The target is a bacterial DUF4242 domain-containing protein.

Target sequence: MPKFLTFHCEPEKTWEKLEEAYKQLAKETTAVWIRTYYQREKGRRICEWDAPSEESIIVIFKRMCITWEEILSVEEILPMRWR

Starting antibody Fv, numbered sequentially along each chain: VH: EVQLVQSGPELKKPGASVKVSCKASGYTFNQYLTNWVRQAPGQGLEWMGWIESNSGKPTYADDFKGRFVFSLDTSVSTAYLQISSLKAEDTAVYYCERYPSEDNWGQGTLVTVSS VL: DIQVTQSPSSLSASVGDRVTITCITSTDVKDFLNWYQQKPGKVPKLLISGASTLQPGVPSRFSGSGSGTDFTLTISSLQPEDVATYYCLQYYTLFDTFGQGTKVEIK

Predicted complex (target, then binder):
């Protein structure tokens, strides 16, 4: 499954709104949300996804009224490769 | 305040081209989509597609693949709709809309195509 | 592509009547359906999002219900200012689909 990182800057979004979104994201099965790194002070998030395509993530963002700055297709490089 | 201001009405002959502009203000343009919606006189709303303001990547509804081109100029927070090889049936009001929508529509641009 | 069939295509009712407009989608769209109002000569206005969420500033006589494939917009007591064409929009998939519209008039 291809891996993506999505980048967000939504400083006006309340925790209540984010929590609602997380509850729905956790139920998605086509594009699977793995985790989010959250810089609370600036409202910045980096979300990790396993998904068949960028479009499968965008449709979720569209439905959930989530804005994003960038979506990157990525590969994991783990230090275990050299241990 | 969120605003979307479209270019003025256009009168064109069949076979010509037109470029409609949609200038955005009051929001972070590059974090949103811009939808395009068509309404022929006396007819319903038709979703045409969107352009991603961050990447410039367009998505077109099937009926609008071909002569319809979405583009943008992020330096002036403006989205564009270009229609080439105009036909009489292209006569319509063309709206831009910010996604996610909170009633953020442009005022509409009437494009009239007649001989 | 998801087909959205709106009914009726037009209706005429008296002030104070209860008005019901329906949208049927060809596949399950969960609750990802919006209702819009367009008054003559005006831009569309979002009334209801997510099948049932009333937008700020929209009168409480408007309500939305349904999920899956069957959706309803109800105006509990029609007022003269509700003369408009009403559209549903599914936004479940990457491609949006408007219903064909329902024109509401006063008798």
């Amino acid at each position: 499954m291809p891996k993506f990182l999505t980048f967000h800057c939504e400083p006006e979004k309340t925790w209540e709104k984010l929590e609602e979104a997380y509850k729905q994201l956790a139920k998605e099965t086509t594009a699977v949300w793995i985790r989010t790194y959250y810089q609370r002070e600036k409202g910045r998030r980096i979300c990790e996804w396993d998904a068949p395509s960028e479009e499968s993530i965008i449709v979720i963002f569209k439905r959930m009224c989530i804005t994003w700055e960038e979506i990157l297709s990525v590969e994991e490089i783990l230090p275990m490769r050299w241990r | 305040e969120v605003q979307l201001v479209q270019s003025g009405p256009e009168l064109k002959k069949p076979g010509a081209s037109v470029k409609v502009s949609c200038k955005a203000s009051g929001y972070t343009f590059n974090q949103y989509l811009t939808n395009w919606v068509r309404q022929a006189p006396g007819q319903g709303l038709e979703w045409m597609g969107w352009i991603e303001s961050n990447s410039g990547k367009p998505t077109y509804a099937d009926d609008f693949k071909g002569r319809f081109v979405f583009s943008l100029d992020t330096s002036v927070s403006t989205a564009y709709l270009q229609i080439s090889s105009l036909k009489a049936e292209d006569t319509a009001v063309y709206y831009c809309e910010r996604y996610p929508s909170e009633d953020n529509w442009g005022q509409g641009t009437l494009v009239t195509v007649s001989s | 592509d998801i087909q959205v069939t709106q009914s009726p295509s037009s209706l005429s009712a008296s002030v104070g009547d209860r008005v019901t407009i329906t949208c049927i989608t060809s596949t399950d769209v969960k609750d990802f359906l919006n209702w819009y109002q367009q008054k003559p000569g005006k831009v569309p206005k979002l009334l209801i999002s997510g099948a049932s969420t009333l937008q700020p500033g929209v009168p409480s006589r408007f309500s939305g219900s349904g999920s899956g494939t069957d959706f309803t917009l109800t105006i509990s007591s029609l007022q003269p200012e509700d003369v408009a064409t009403y559209y549903c929009l599914q936004y479940y998939t990457l491609f949006d689909t408007f219903g064909q519209g329902t024109k509401v008039e006063i008798k």

All structures and binding outcomes described here are computed predictions, not measurements.

What happens with three VH mutations, Q to E at position 31, Y to D at 32 and L to Y at 33? On the target, VH Q31 hydrogen-bonds to T67 and touches E69, VH Y32 rests on T67, and VH L33 contacts W68.

Result: Predicted affinity rises, and this mutant becomes the incumbent, the design that further mutations build on. The pose shifts. VH Y33 lies along target K62, C65, I66 and T67, hydrogen-bonding to the K62 and I66 backbone. VH E31 bonds to the backbone of target E12 and K13, while VH D32 makes little contact. The new backbone bonds may outweigh placing VH E31 near the like-charged target E10, though no single mutation can take the credit.

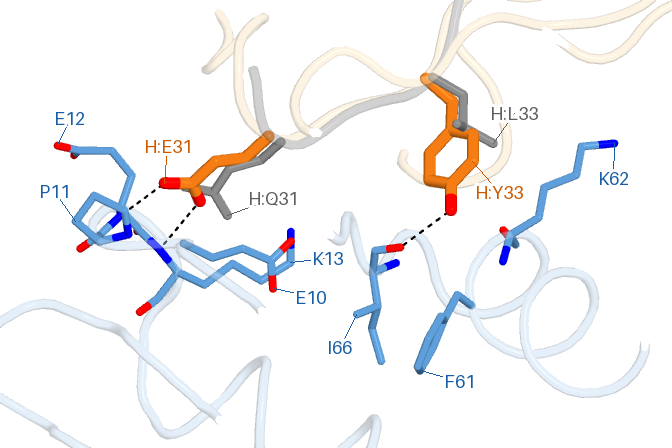
VH Q to E at 31 and L to Y at 33 near target E12, K13, K62 and I66, overlaid on the new pose, with old side chains gray, new ones orange and target residues blue. Here and below, any dashes link polar atoms that lie close in one sampled model; the text counts only contacts that most of the models share.

VL D96 forms a salt bridge with target K62. What does lengthening it, D to E at position 96, do?

Result: Predicted affinity falls sharply. The salt bridge survives, but the pose shifts and VH loses packing against target E10 and E12. Accommodating the extra methylene probably displaces the binder.

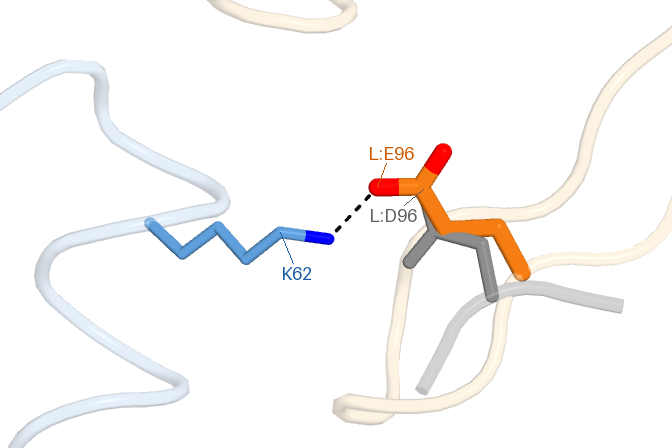
VL D to E at 96, beside target K62.

What if VH takes Y to R at position 33, N to D at 54 and S to T at 55, and VL takes L to P at 94? VH Y33 bonds to target K62 and I66, VH N54 to C9 and T67, and VH S55 to W68. VL L94 covers target I58 and V59.

Result: There is a large decrease in predicted affinity. No reliable pose emerges, so contacts cannot show which mutation is responsible.

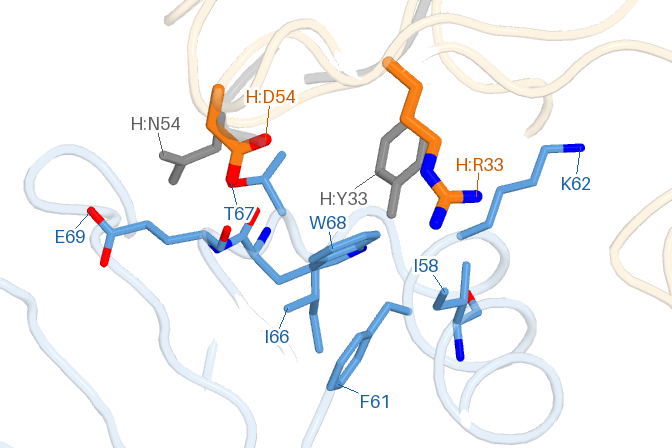
VH Y to R at 33 and N to D at 54, placed on the incumbent's pose near target K62, T67 and W68.

How does Y to E at VH position 33 fare alone? The tyrosine spans target K62, C65, I66 and T67.

Result: Predicted affinity falls steeply, and the binder's placement becomes uncertain. An acid might seem a good partner for target K62, but that lysine already pairs with VL D96, and glutamate probably cannot replace the ring's packing or its hydrogen-bond donor.

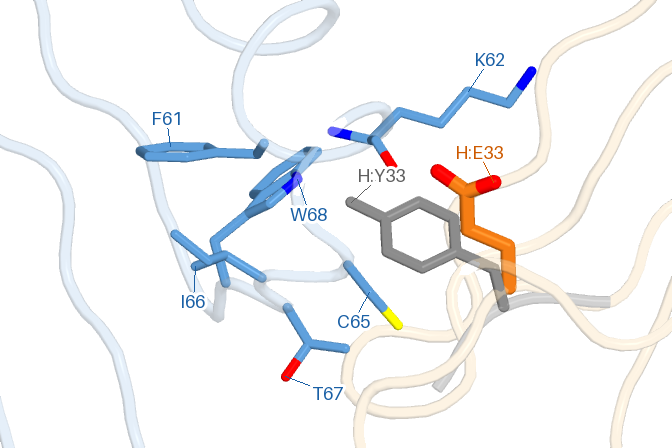
VH Y to E at 33, placed on the incumbent's pose near target K62, C65, I66 and T67.

VL F32 leans on target R63. What comes of adding a hydroxyl, F to Y at position 32?

Result: Predicted affinity decreases greatly. The ring still meets target R63, while VH T28 loses target E12 and VH Y33 trades T67 for W68. These modest changes do not readily explain so large a loss.

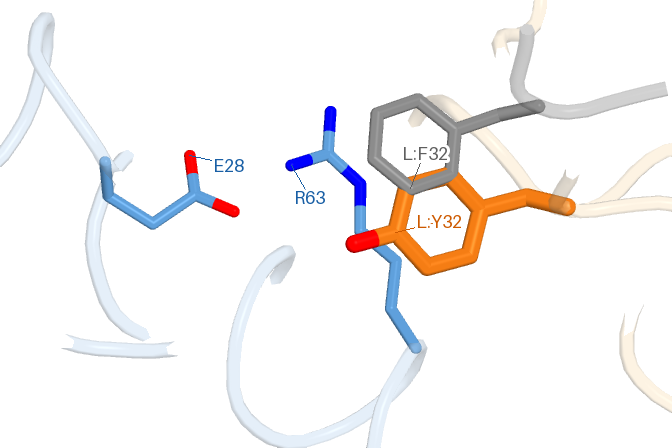
VL F to Y at 32, with target E28 and R63.

What about Y to R at VH position 33, E to R at VH 52 and Y to I at VL 91? VH Y33 bonds to the target backbone at K62 and I66, VH E52 touches T67 and bonds to the W68 backbone, and VL Y91 contacts R63.

Result: Predicted affinity falls far below the incumbent's. VH R33 keeps only the bond to target I66, VH R52 lies against I58 and W68, and the VL I91 backbone bonds to K62. Lost aromatic packing is a plausible contributor.

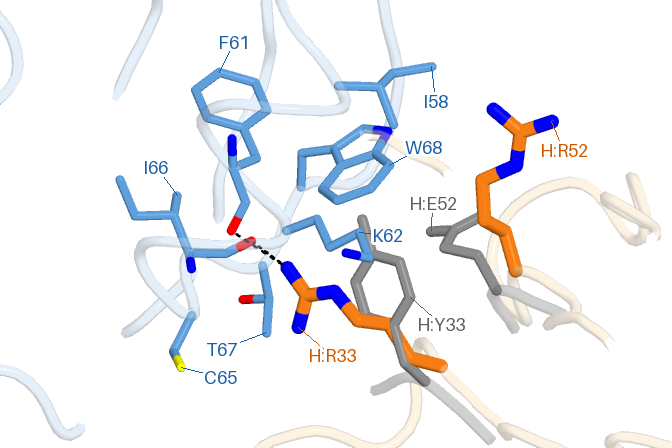
VH Y to R at 33 and E to R at 52, overlaid on the new pose near target I58, I66 and W68.

Where do four VH mutations lead: Y to L at position 33, E to N at 52, N to D at 54 and K to E at 57? The first three old residues hydrogen-bond to the target backbone, at K62, I66, W68 and C9 between them, and VH K57 rests on target W68.

Result: Predicted affinity decreases steeply, and the binder adopts a different pose. VH L33 and N52 now touch target R63, VH E57 touches C65, and VH D54 has no stable partner. The original backbone bonds may help fix the binder's orientation.

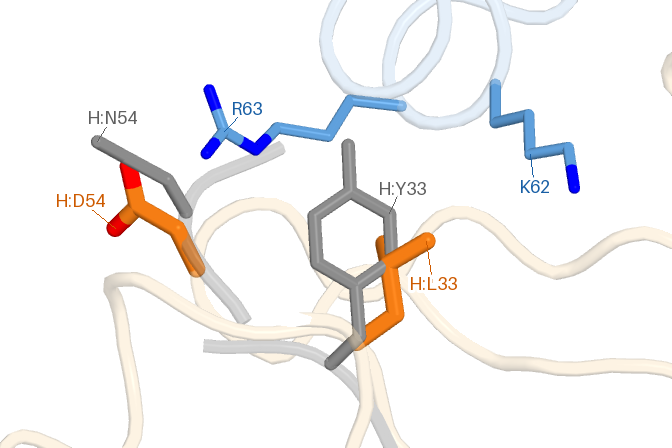
VH Y to L at 33 and N to D at 54, overlaid on the new pose near target K62 and R63.

What follows from D to Y at position 32, Y to L at 33, E to D at 52 and N to D at 54, all in VH? VH D32 only grazes target C65 and T67, while the other three bond to the target backbone.

Result: A large fall in predicted affinity comes with no dependable pose. Altering three backbone-binding residues together may be the cause, but their effects cannot be separated.

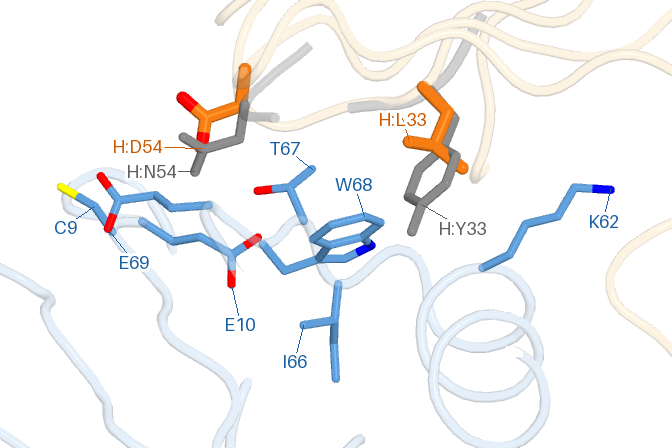
VH Y to L at 33 and N to D at 54, placed on the incumbent's pose near target C9, K62, T67 and W68.

VL T93 just brushes target V59. What is the effect of removing its side chain, T to G at position 93?

Result: Predicted affinity increases, making this the new incumbent. The VL G93 backbone hydrogen-bonds to target K62. VH Y99 gains bonds to the target backbone at K62 and R63 and contact with C65, although VH P100 leaves C65 and VL Y91 leaves R63. Shedding a branched side chain probably lets the loop settle better against the target helix.

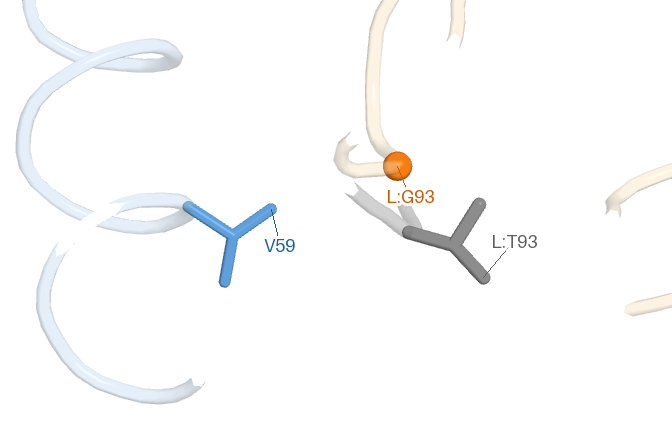
VL T to G at 93, beside target V59.

What if VH takes N to T at position 30, E to N at 52 and S to N at 55, with L to M at VL 94? VH N30 skims target T67, VH E52 and S55 both touch W68 and bond to its backbone, and VL L94 contacts E55 and V59.

Result: Predicted affinity rises, and all four mutations join the incumbent. The VH T30 backbone bonds to target T67, VH N52 keeps the W68 bond, and VH N55 bonds to the backbone of both W68 and E69. VL M94 adds target I58, while VH Y33 loses its bond to K62. Extra hydrogen bonds, broader hydrophobic contact and one less acid near an acidic surface could each help.

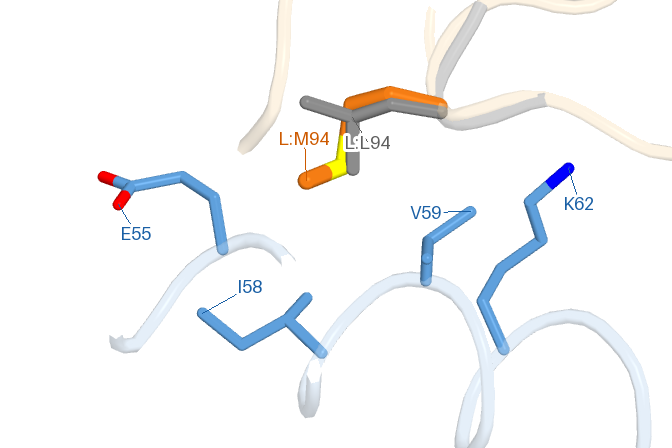
VL L to M at 94, with target E55, I58, V59 and K62.

VH Y99 sits against target R63 and C65 and bonds to the R63 backbone. What happens without its hydroxyl, with Y to F at position 99?

Result: Predicted affinity is essentially unchanged, and the incumbent keeps its tyrosine. VH F99 retains both packing contacts, and VL Y91 regains target R63. The ring seems to be enough here.

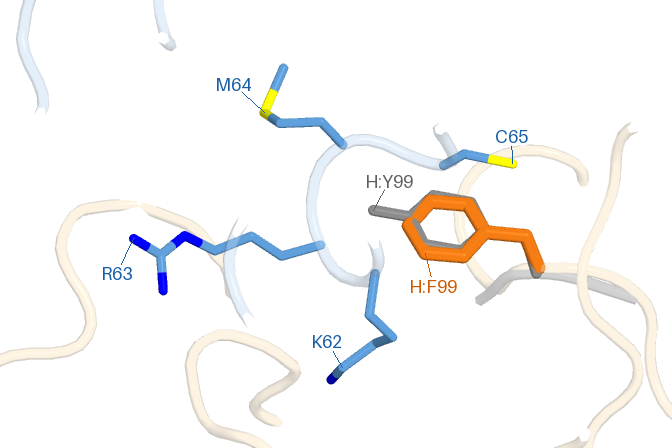
VH Y to F at 99, beside target K62, R63, M64 and C65.

How do N to S at VH position 52, Y to K at VH 99 and G to F at VL 93 work together? VH N52 bonds to target W68, VH Y99 covers R63 and C65, and VL G93 bonds to K62.

Result: Predicted affinity decreases sharply, leaving no trustworthy pose. A lysine near target R63 could be repelled, and phenylalanine could crowd the VL loop, but both ideas are conjecture.

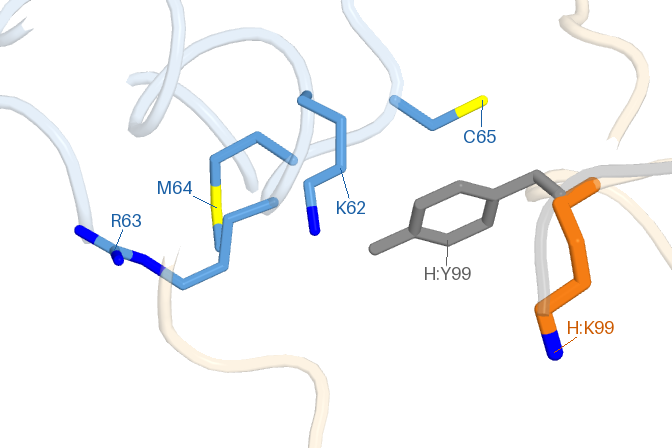
VH Y to K at 99, placed on the incumbent's pose near target R63 and C65.

What does a smaller hydroxyl-bearing residue do, with Y to S at VH position 33? The tyrosine contacts target K62, C65, I66 and T67 and bonds to the I66 backbone.

Result: Predicted affinity falls a long way. VH S33 hardly reaches target T67, and neighboring contacts rearrange. The ring probably both fills this space and carries the hydroxyl out to the target backbone.

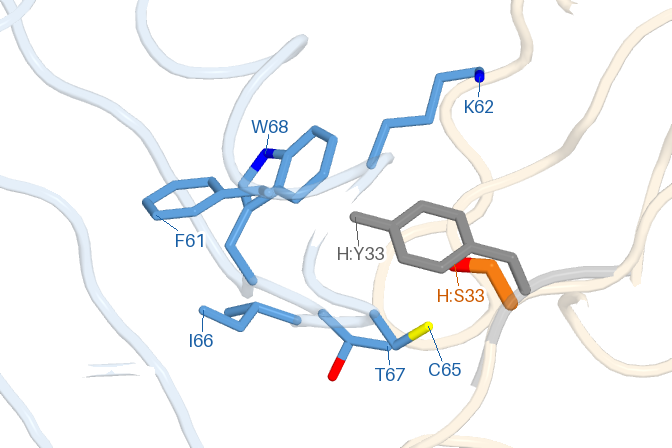
VH Y to S at 33, with target K62, C65, I66 and T67.

What about Y to W at position 33, N to D at 52 and K to Q at 57 in VH, plus G to E at VL 93? VH Y33 and N52 bond to target I66 and W68 respectively, VH K57 forms a salt bridge with target E54, and VL G93 bonds to target K62.

Result: The decrease in predicted affinity is large, and the pose is unresolved. Tryptophan may be too bulky, and the added negative charge may suit target E54 and E55 poorly.

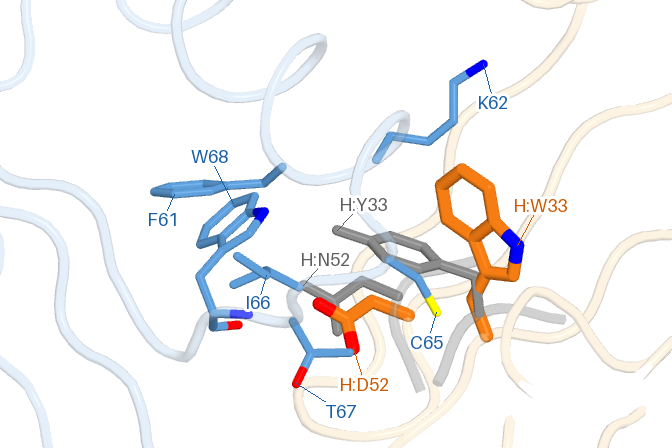
VH Y to W at 33 and N to D at 52, placed on the incumbent's pose near target K62, I66 and W68.

What comes of T to N at position 30, N to E at 55 and E to I at 102 in VH, with M to K at VL 94? VH T30 bonds to target T67, VH N55 bonds to W68 and E69, and VH E102 pairs with K17. VL M94 covers target E55, I58 and V59.

Result: Predicted affinity falls heavily. VH N30 only grazes target T67, VH E55 sits near the like-charged target E54, and VH I102 loses the salt bridge. VL K94 touches only target E55. Poorer charge pairing and lost hydrophobic contact probably both contribute.

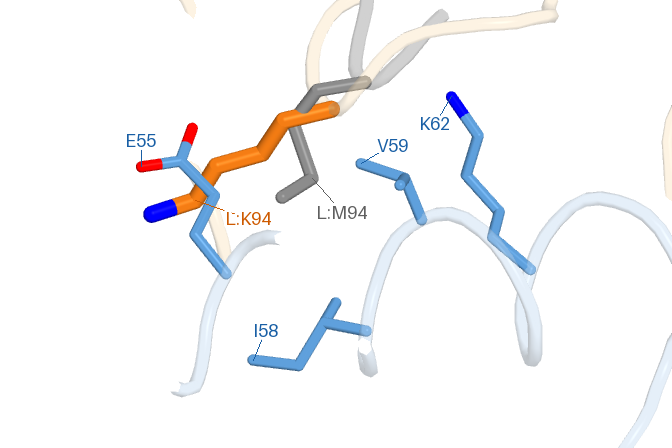
VL M to K at 94, with target E55, I58, V59 and K62.

What if VH takes Y to A at position 33 and Y to W at 99, while VL takes Y to E at 92 and G to Q at 93? The VH tyrosines both touch target C65, VH Y99 and VL Y92 both lie against R63, and VL G93 bonds to K62.

Result: Predicted affinity decreases greatly. VL E92 and Q93 keep their backbone bonds, so the bond to target K62 does not require glycine. However, VH A33 scarcely meets target C65, VH W99 finds no lasting contact, and VL E92 no longer packs against R63. Losing the packing of three rings is a likely cause.

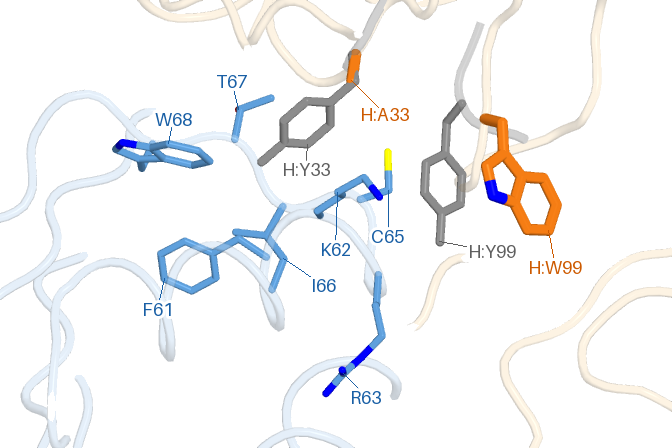
VH Y to A at 33 and Y to W at 99, near target K62, R63, C65 and I66.

How does a mutant fare with E to Q at VH position 31, N to Y at VH 52, Y to Q at VL 91 and M to W at VL 94? VH E31 bonds to target E12 and K13, VH N52 to W68 and VL Y91 to K62, while VL M94 contacts target E55, I58 and V59.

Result: Predicted affinity falls sharply, with no settled pose to inspect. The two new large rings may not fit, though neither is tested alone.

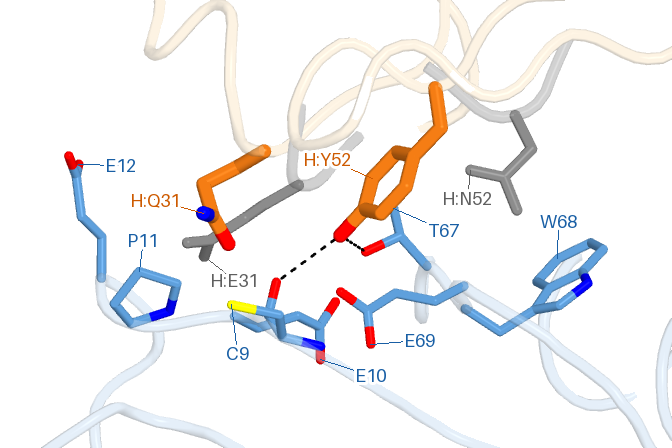
VH E to Q at 31 and N to Y at 52, placed on the incumbent's pose near target E10, E12 and W68.

The best design overall carries VH T30, E31, D32, Y33, N52 and N55 with VL G93 and M94. Its predicted affinity is far above that of the start, and its interface is modelled with confidence.

Final sequence: VH: EVQLVQSGPELKKPGASVKVSCKASGYTFTEDYTNWVRQAPGQGLEWMGWINSNNGKPTYADDFKGRFVFSLDTSVSTAYLQISSLKAEDTAVYYCERYPSEDNWGQGTLVTVSS VL: DIQVTQSPSSLSASVGDRVTITCITSTDVKDFLNWYQQKPGKVPKLLISGASTLQPGVPSRFSGSGSGTDFTLTISSLQPEDVATYYCLQYYGMFDTFGQGTKVEIK

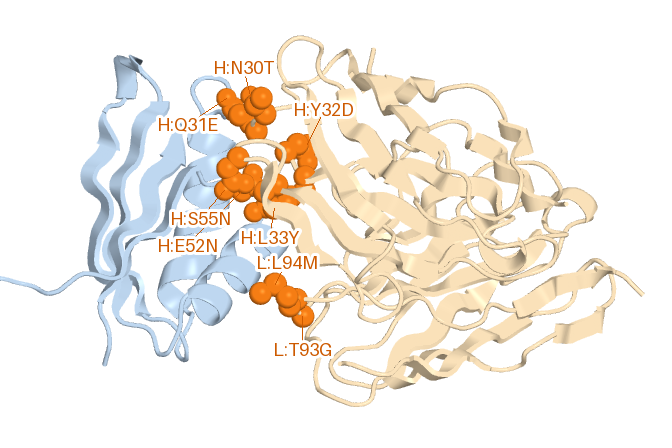
The final complex, with the target pale blue, the binder pale orange and side chains that differ from the start as orange spheres.

The predictions favor a binder that hydrogen-bonds to the target's exposed backbone between K62 and E69 and lays aromatic rings against it. Tyrosine at VH 33 has the clearest support, since both single replacements greatly decrease predicted affinity. At VH 99, either tyrosine or phenylalanine serves. Asparagines at VH 52, 54 and 55 bond to the target backbone at C9, W68 and E69, and VH E31 reaches E12 and K13, though the evidence for these comes only from combined mutations.

Along the target helix, the predictions favor a short acid at VL 96 for target K62, glycine at VL 93 and phenylalanine at VL 32. Less certainly, they favor a flexible hydrophobic residue at VL 94 over target I58 and V59, and salt bridges from VH K57 and E102 to target E54 and K17. They argue against stripping away the rings, adding acids near target E54, or assuming that a conservative mutation is safe: one extra methylene at VL 96 or one hydroxyl at VL 32 is enough for predicted affinity to fall steeply.